# Design review: a minibinder against a Nudix hydrolase domain

The binder covered a mostly helical surface on its target, a Nudix hydrolase domain-containing protein from Pseudomonadota. The patch mixed leucines, alanines and prolines with polar and charged side chains, and took in a threonine from a loop.

Target sequence: MDFTGAKAALFCGTGILTYLRDDLPGLPWPGHWDLPGGEREGGEGPVECLLREVQEEFGLALSPDRLVWQQSFPAMTDPSRKAEFFAGWLTPADIASIRFGDEGQRWEVMPVPTFLDHGKVVPDLQRRVSLALADPAVAAVLTGPAV

Starting binder, 94 residues: SIEELKKKAEDLFQYFEALAKFYFKQVDELDLENASDQEIEDVKEIGKAILKFGEIAIGYLDYLGEKRRKELKDLSEELKEKVEKFKKKVEEVK

The predicted pose of the binder on its target:
């Protein structure tokens, strides 16, 4: 599969894992809130790419089973190519285990309403999160099955 | 349990409200004459998805208090109106 990178909406309760990009001149979207993910390396597939980036950026070794939704979108850096967007879930124990890497100013489990209304999020991410959150498969994970 | 269903209903309402508010802002702020085809299509798809989500939330209506029930119904109706209005606006600029 040809893709440029992967990102994920990783939900914990009614929050979403985010990080604040470094505010350096010359970087794309400096000082904007972003989601876990990054560029493809080697011949990895989209799931491998995402899980590698999550490990590198947050120190979390997640099982692929945590990813419950995937959709391809035009890549931001080259719209003729695709980027993969996932949605998945984290536990409070996962959050407590985070060891944030060197890329970015800080991380936050941001309330979903705050994220969707935020004025400084990397473009397109709010729309992609909205599509994921509205999908029944994602909603089922976040609200749990009916008893 | 009834308590789990009440919590699920409240969580669904919170998500629906956040999604609907986001959609309202998107359709209010999108400059249709300058927006790309992809942007327009994305906003249309978001509207369709949130309508479907709203039906799921309404399915749990009986587990909400009276005030929340009214809020959910009102929000669902407003969403339907905004989705239809946006669809017509897109057709007018084509």
């Amino acid at each position: 599969m040809d893709f440029t990178g992967a990102k994920a909406a990783l939900f914990c309760g009614t929050g979403i894992l985010t990080y604040l990009r470094d505010d350096l001149p010359g970087l794309p979207w400096p000082g904007h809130w972003d989601l876990p993910g990054g560029e493809r390396e080697g011949g990895e597939g989209p799931v491998e790419c995402l899980l590698r980036e999550v490990q590198e950026e947050f120190g979390l070794a997640l099982s692929p089973d945590r990813l419950v939704w995937q959709q391809s979108f035009p890549a931001m850096t080259d719209p003729s190519r695709k980027a993969e967007f996932f949605a998945g879930w984290l536990t409070p124990a996962d959050i407590a285990s985070i060891r944030f890497g060197d890329e970015g100013q800080r991380w936050e489990v941001m309330p979903v309403p705050t994220f969707l209304d935020h004025g400084k999020v990397v473009p397109d991410l709010q729309r992609r999160v909205s599509l994921a959150l509205a999908d029944p498969a994602v909603a089922a994970v976040l609200t749990g099955p009916a008893v | 349990s009834i308590e789990e269903l009440k919590k699920k209903a409240e969580d669904l309402f919170q998500y629906f409200e956040a999604l609907a508010k986001f959609y309202f802002k998107q359709v209010d702020e999108l400059d249709l004459e300058n927006a790309s085809d992809q942007e327009i299509e994305d906003v249309k798809e978001i509207g369709k998805a949130i309508l479907k989500f709203g039906e799921i939330a309404i399915g749990y209506l009986d587990y909400l208090g009276e005030k929340r029930r009214k809020e959910l119904k009102d929000l669902s109706e407003e969403l339907k109106e905004k989705v239809e209005k946006f669809k017509k606006k897109v057709e007018e600029v084509k």

All structures and binding outcomes here were computed, not measured. A script chose the swaps, and each candidate was built on and compared with the best design so far, called the reference.

## Valine in place of Gln26, isoleucine in place of Asp42

Gln26, on the binder's first helix, hydrogen-bonded to target Arg127, which Asp42 on the second helix only grazed. The call for this pair was that predicted binding fell sharply. No reliable bound arrangement emerged. Hydrophobic side chains may have been poor neighbours for the arginine, but neither swap was tested alone.

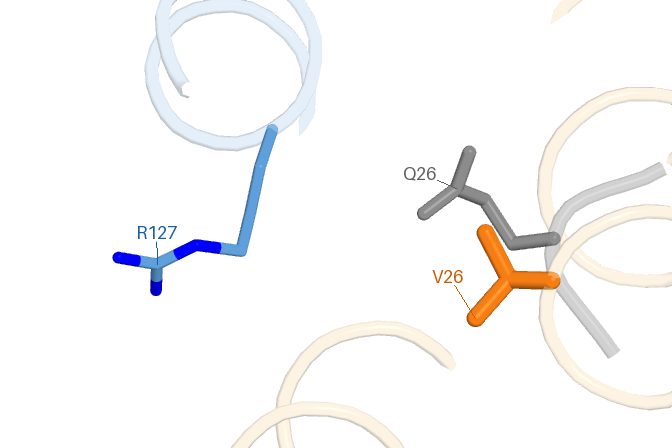
Valine in place of Gln26 near target Arg127, with the old side chain gray, the new one orange and the target's residues blue. Only one of the repeated predictions is pictured each time, with dashes for its possible hydrogen bonds; the description keeps to bonds found in a majority of the models.

## Phenylalanine in place of Leu12

Leu12, on the first helix, rested against target Thr143. For this binder, phenylalanine was predicted to hinder binding. The ring kept that contact, but binder Ile56 lost target Pro136, so the extra bulk may have disturbed the fit of this particular reference.

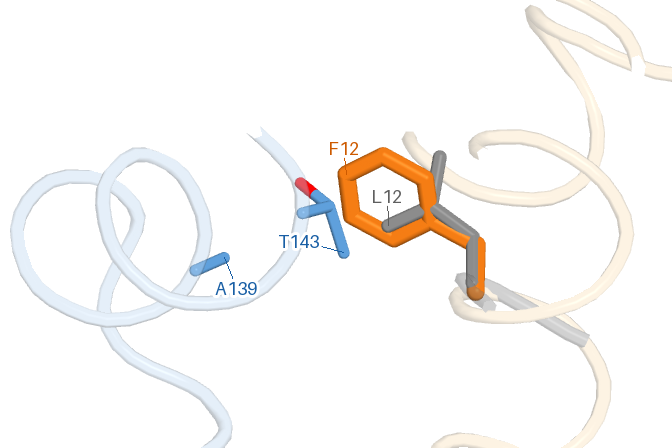
Phenylalanine in place of Leu12, with target Ala139 and Thr143.

## Glutamine in place of Phe53

Phe53, on the second helix, lay against target Ala134 and Ala139. In summary, glutamine was a large predicted setback. It scarcely reached either alanine, while binder Tyr15 lost target Leu133 and binder Leu19 lost target Ala134. A polar amide probably could not replace the ring on this nonpolar stretch.

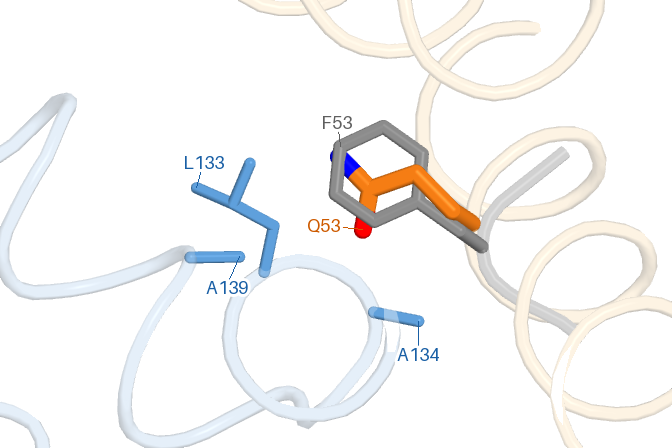
Glutamine in place of Phe53, with target Leu133, Ala134 and Ala139.

## Glutamine in place of Phe22

Phe22, on the first helix, touched target Leu116, Gln126, Arg127 and Ser130. Assessed for binding to the target, the candidate was predicted to hold far less strongly than the reference. It could not be placed with confidence, suggesting that the ring's broad surface had helped seat the helix.

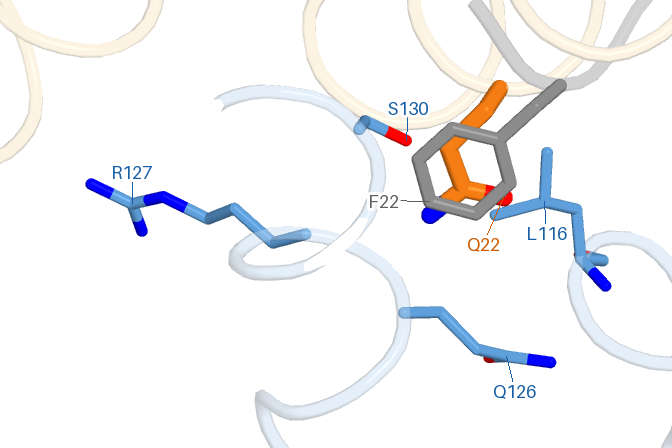
Glutamine in place of Phe22, with target Leu116, Gln126, Arg127 and Ser130.

## Asparagine in place of Glu45

Glu45, on the second helix, only brushed target Leu131. Set against the reference, the candidate was modelled as a roughly equivalent binder, and it was not kept. Asparagine remained just as peripheral, which probably explained the tolerance. The salt bridge from binder Lys25 to target Asp117 disappeared without evident cost.

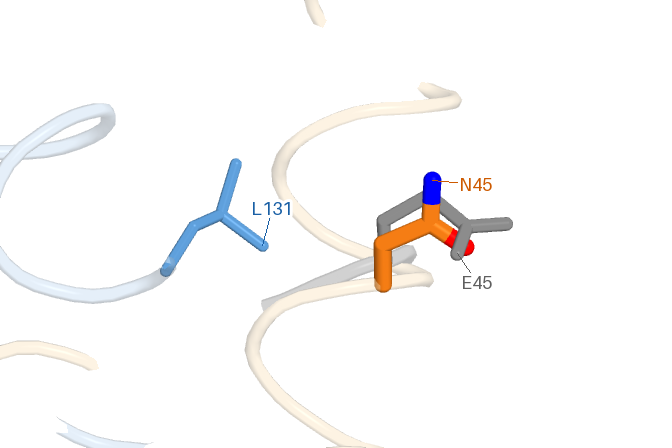
Asparagine in place of Glu45, with target Leu131.

## Isoleucine in place of Tyr15

Tyr15, on the first helix, hydrogen-bonded to the backbone of target Gly13 and touched target Thr14, Val112, Leu133 and Leu142. The call here was that predicted binding rose, and the candidate became the reference.

Isoleucine sat against target Thr14, Val112 and Pro113, and the binder shifted. Binder Ala18 and Leu19 reached target Leu116, and binder Lys21 formed a salt bridge with target Asp117. In exchange, Leu19 left target Ala134, and binder Phe22 left target Leu116 and Ser130. The smaller hydrophobic side chain may have allowed a seating worth more than the lost hydrogen bond.

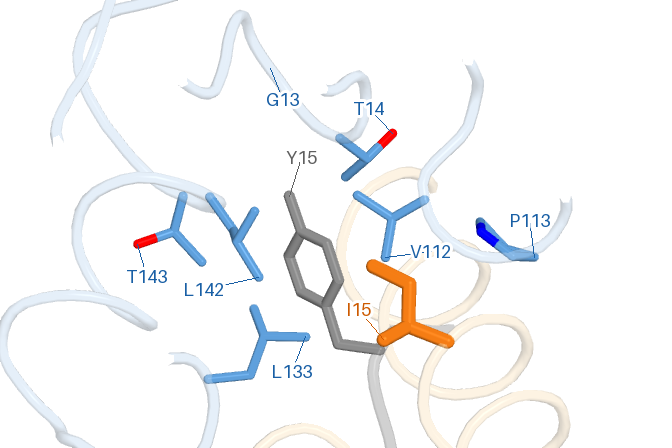
Isoleucine in place of Tyr15, with target Gly13, Thr14, Val112, Pro113, Leu133 and Leu142.

## Phenylalanine in place of Leu12, asparagine in place of Asp42

Binder Leu12 still met target Thr143, and binder Asp42 made only glancing contact with target Arg127. For this binder, the pair was predicted to help, and both swaps entered the reference.

Phe12 spanned target Ala139, Leu142 and Thr143. Asn42 settled against target Arg127, which gained a salt bridge with binder Glu45 and lost its hydrogen bond with binder Gln26. Binder Lys8 also lost a hydrogen bond to the backbone of target Thr143. The shift that came with Ile15 may have made room for the previously unfavorable ring, or Asn42 may have supplied the gain; no candidate separated these explanations.

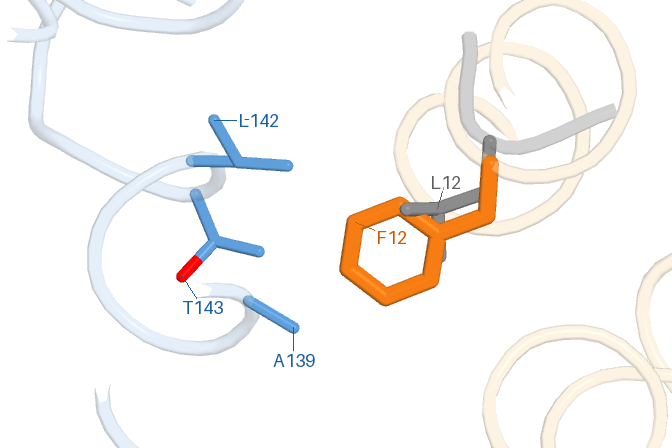
Phenylalanine in place of Leu12, with target Ala139, Leu142 and Thr143.

## Serine in place of Glu45

Binder Glu45 now formed a salt bridge with target Arg127. Serine amounted to a neutral change in the prediction and was not adopted. It hydrogen-bonded to the same arginine, so one polar contact apparently stood in for another.

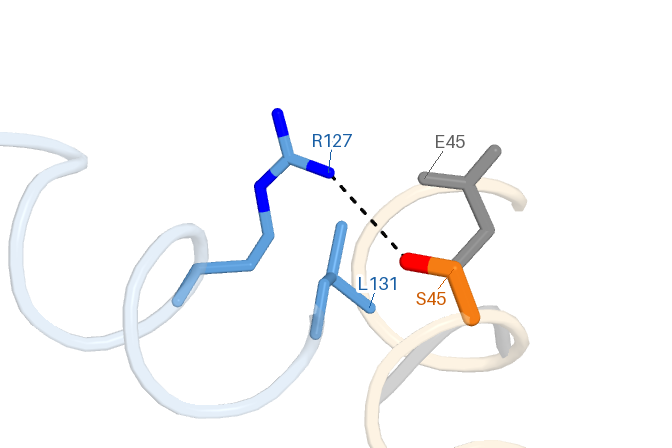
Serine in place of Glu45, with target Arg127 and Leu131.

## Glycine in place of Ala18

Ala18, on the first helix, leaned on target Pro113. The candidate was computed to bind about as strongly as the reference, which stayed in place. Glycine only skimmed target Pro113 and Leu116, suggesting that the methyl group had contributed little.

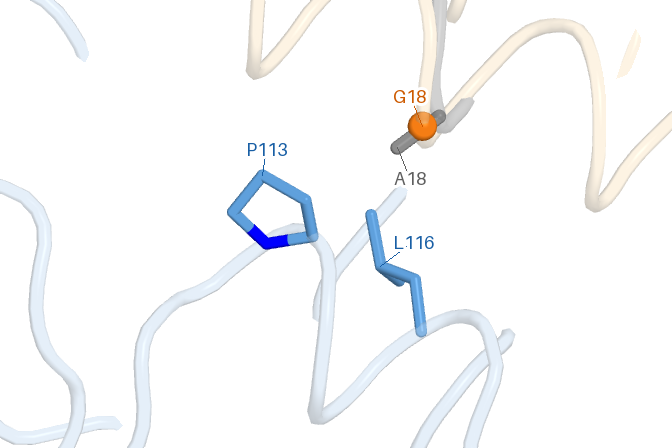
Glycine in place of Ala18, with target Pro113 and Leu116.

## Asparagine in place of Asp11

Asp11, on the first helix, touched Thr14 in the target's loop. Beside the reference, this candidate was an equivalent binder by prediction and was set aside. Asparagine kept the contact, so the charge seemed dispensable. Binder Ile15 gained target Leu142 and binder Phe53 gained target Ala139, without apparent benefit.

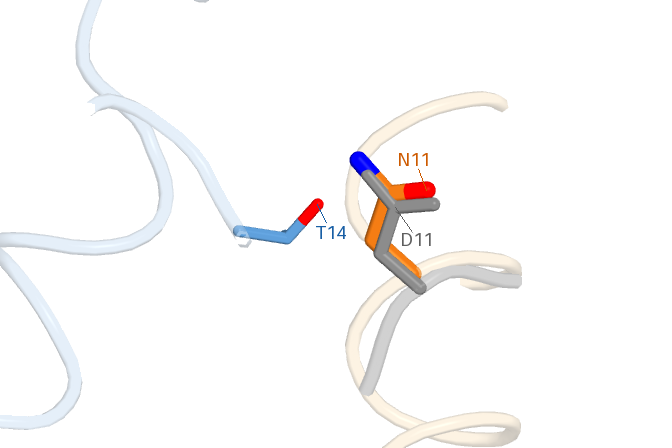
Asparagine in place of Asp11, with target Thr14.

## Glutamate in place of Asp11, tryptophan in place of Phe12

Binder Asp11 met target Thr14, while binder Phe12 covered target Ala139, Leu142 and Thr143. The call for these swaps was that predicted binding went down. Both larger side chains kept the same partners, so the contacts did not explain the decline, and neither swap could be singled out.

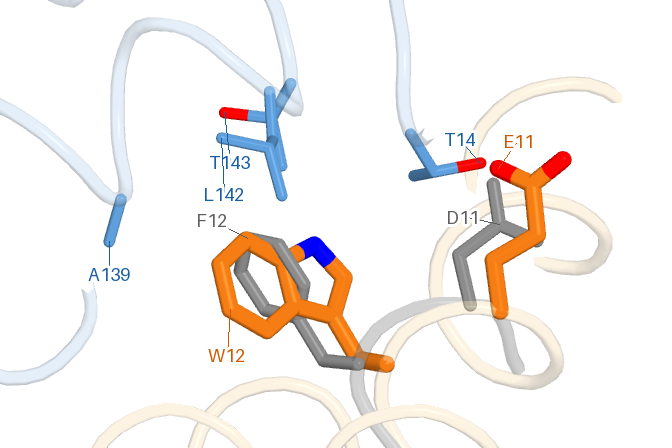
Glutamate in place of Asp11 and tryptophan in place of Phe12, with target Thr14, Ala139, Leu142 and Thr143.

## Serine in place of Lys8, glutamate in place of Ile15

On the first helix, Lys8 lay along target Thr143, and Ile15 against target Thr14, Val112 and Pro113. The pair was predicted to hinder binding severely. No dependable complex was obtained. Burying a carboxylate against valine and proline was a plausible cause, though losing the lysine could have contributed.

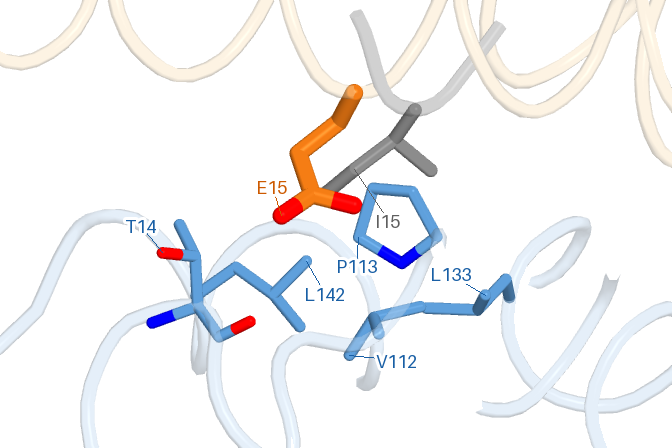
Glutamate in place of Ile15, with target Thr14, Val112, Pro113, Leu133 and Leu142.

## Glutamine in place of Phe22, valine in place of Ile56

Binder Phe22 contacted target Gln126 and Arg127, and Ile56, on the second helix, contacted target Ala139. Together the swaps were a large predicted setback.

Gln22 instead met target Leu116 and hydrogen-bonded to its backbone, while Val56 kept Ala139. Binder Lys21 and Ile46 gained packing against target Asp117 and Leu131 respectively, but binder Phe12 lost target Ala139 and binder Leu19 lost target Leu133. Removing the ring was the likelier cause, since that swap alone had badly hurt the starting design.

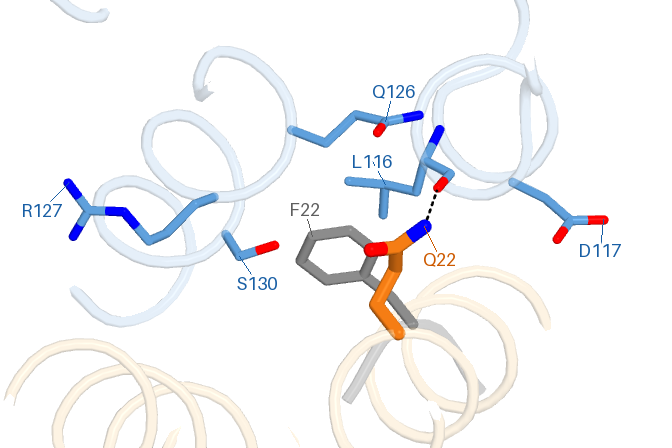
Glutamine in place of Phe22, with target Leu116, Asp117, Gln126, Arg127 and Ser130.

## Methionine in place of Gln14, threonine in place of Ala18

On the binder's first helix, Gln14 hardly reached target Pro113, while Ala18 sat against it. The candidate was expected to bind less strongly than the reference. Met14 stayed marginal, Thr18 touched target Pro113, Leu116 and Asp117, and binder Leu19 lost target Leu133. Branched threonine may have crowded a spot that accepted alanine and glycine, although its effect was not isolated.

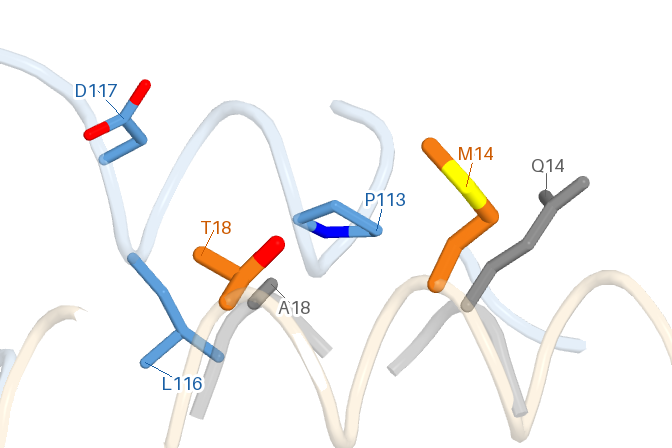
Methionine in place of Gln14 and threonine in place of Ala18, with target Pro113, Leu116 and Asp117.

## Tryptophan in place of Asn42

Binder Asn42 rested against target Arg127. Set against the reference, the candidate was a weaker binder by prediction. Tryptophan kept that contact and added target Phe73 and Pro74, but the salt bridge from binder Glu45 to Arg127 was lost. The bulky ring may have disrupted the arginine's polar surroundings.

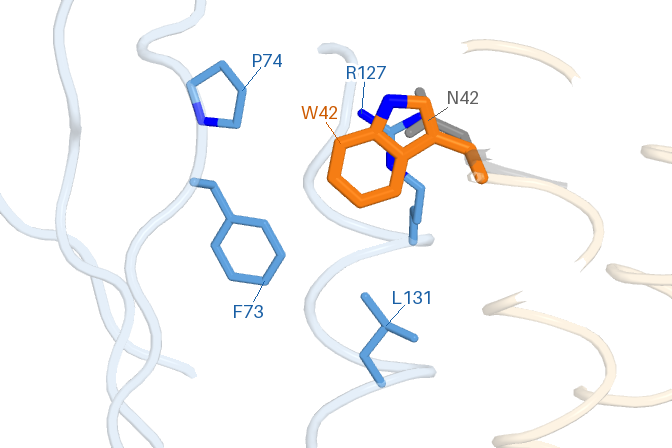
Tryptophan in place of Asn42, with target Phe73, Pro74, Arg127 and Leu131.

## The resulting design and the target's preferences

The best design carried isoleucine in place of Tyr15, phenylalanine in place of Leu12 and asparagine in place of Asp42. It was predicted to bind far better than the start, with a confidently modelled interface.

Final sequence: SIEELKKKAEDFFQIFEALAKFYFKQVDELDLENASDQEIENVKEIGKAILKFGEIAIGYLDYLGEKRRKELKDLSEELKEKVEKFKKKVEEVK

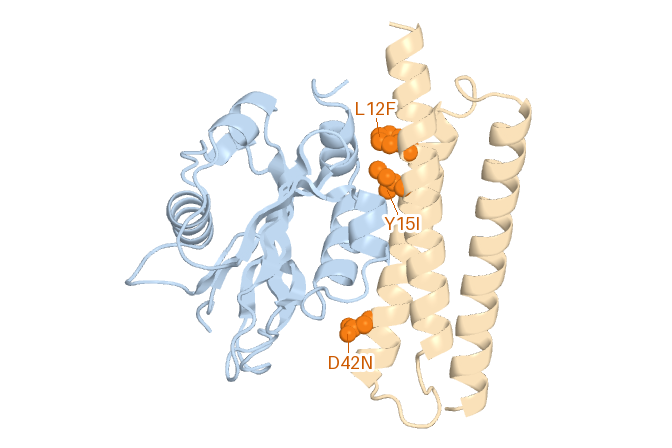
The whole final complex, with the target pale blue, the binder pale orange and the side chains that differ from the start as orange spheres.

The predictions favored a hydrophobic face built from both contacting helices. Binder position 15 suited a compact nonpolar side chain against target Val112 and Pro113, with binder Leu19 covering target Leu116, Ser130 and Leu133. Phenylalanine was strongly preferred to glutamine at binder position 22, beside target Gln126 and Arg127, and at position 53, beside target Leu133. Binder Phe12 was favored only in company with Ile15 and Asn42.

Around target Arg127, the predictions favored modest polar side chains on the binder: asparagine at 42, and glutamate or serine at 45. Binder position 18 accepted alanine or glycine, and position 11 aspartate or asparagine. The clearest things to avoid were glutamine at 22 or 53 and tryptophan at 42. Paired swaps also cast doubt on a charge at 15, tryptophan at 12, branching at 18, and hydrophobic residues at 26 and 42 together.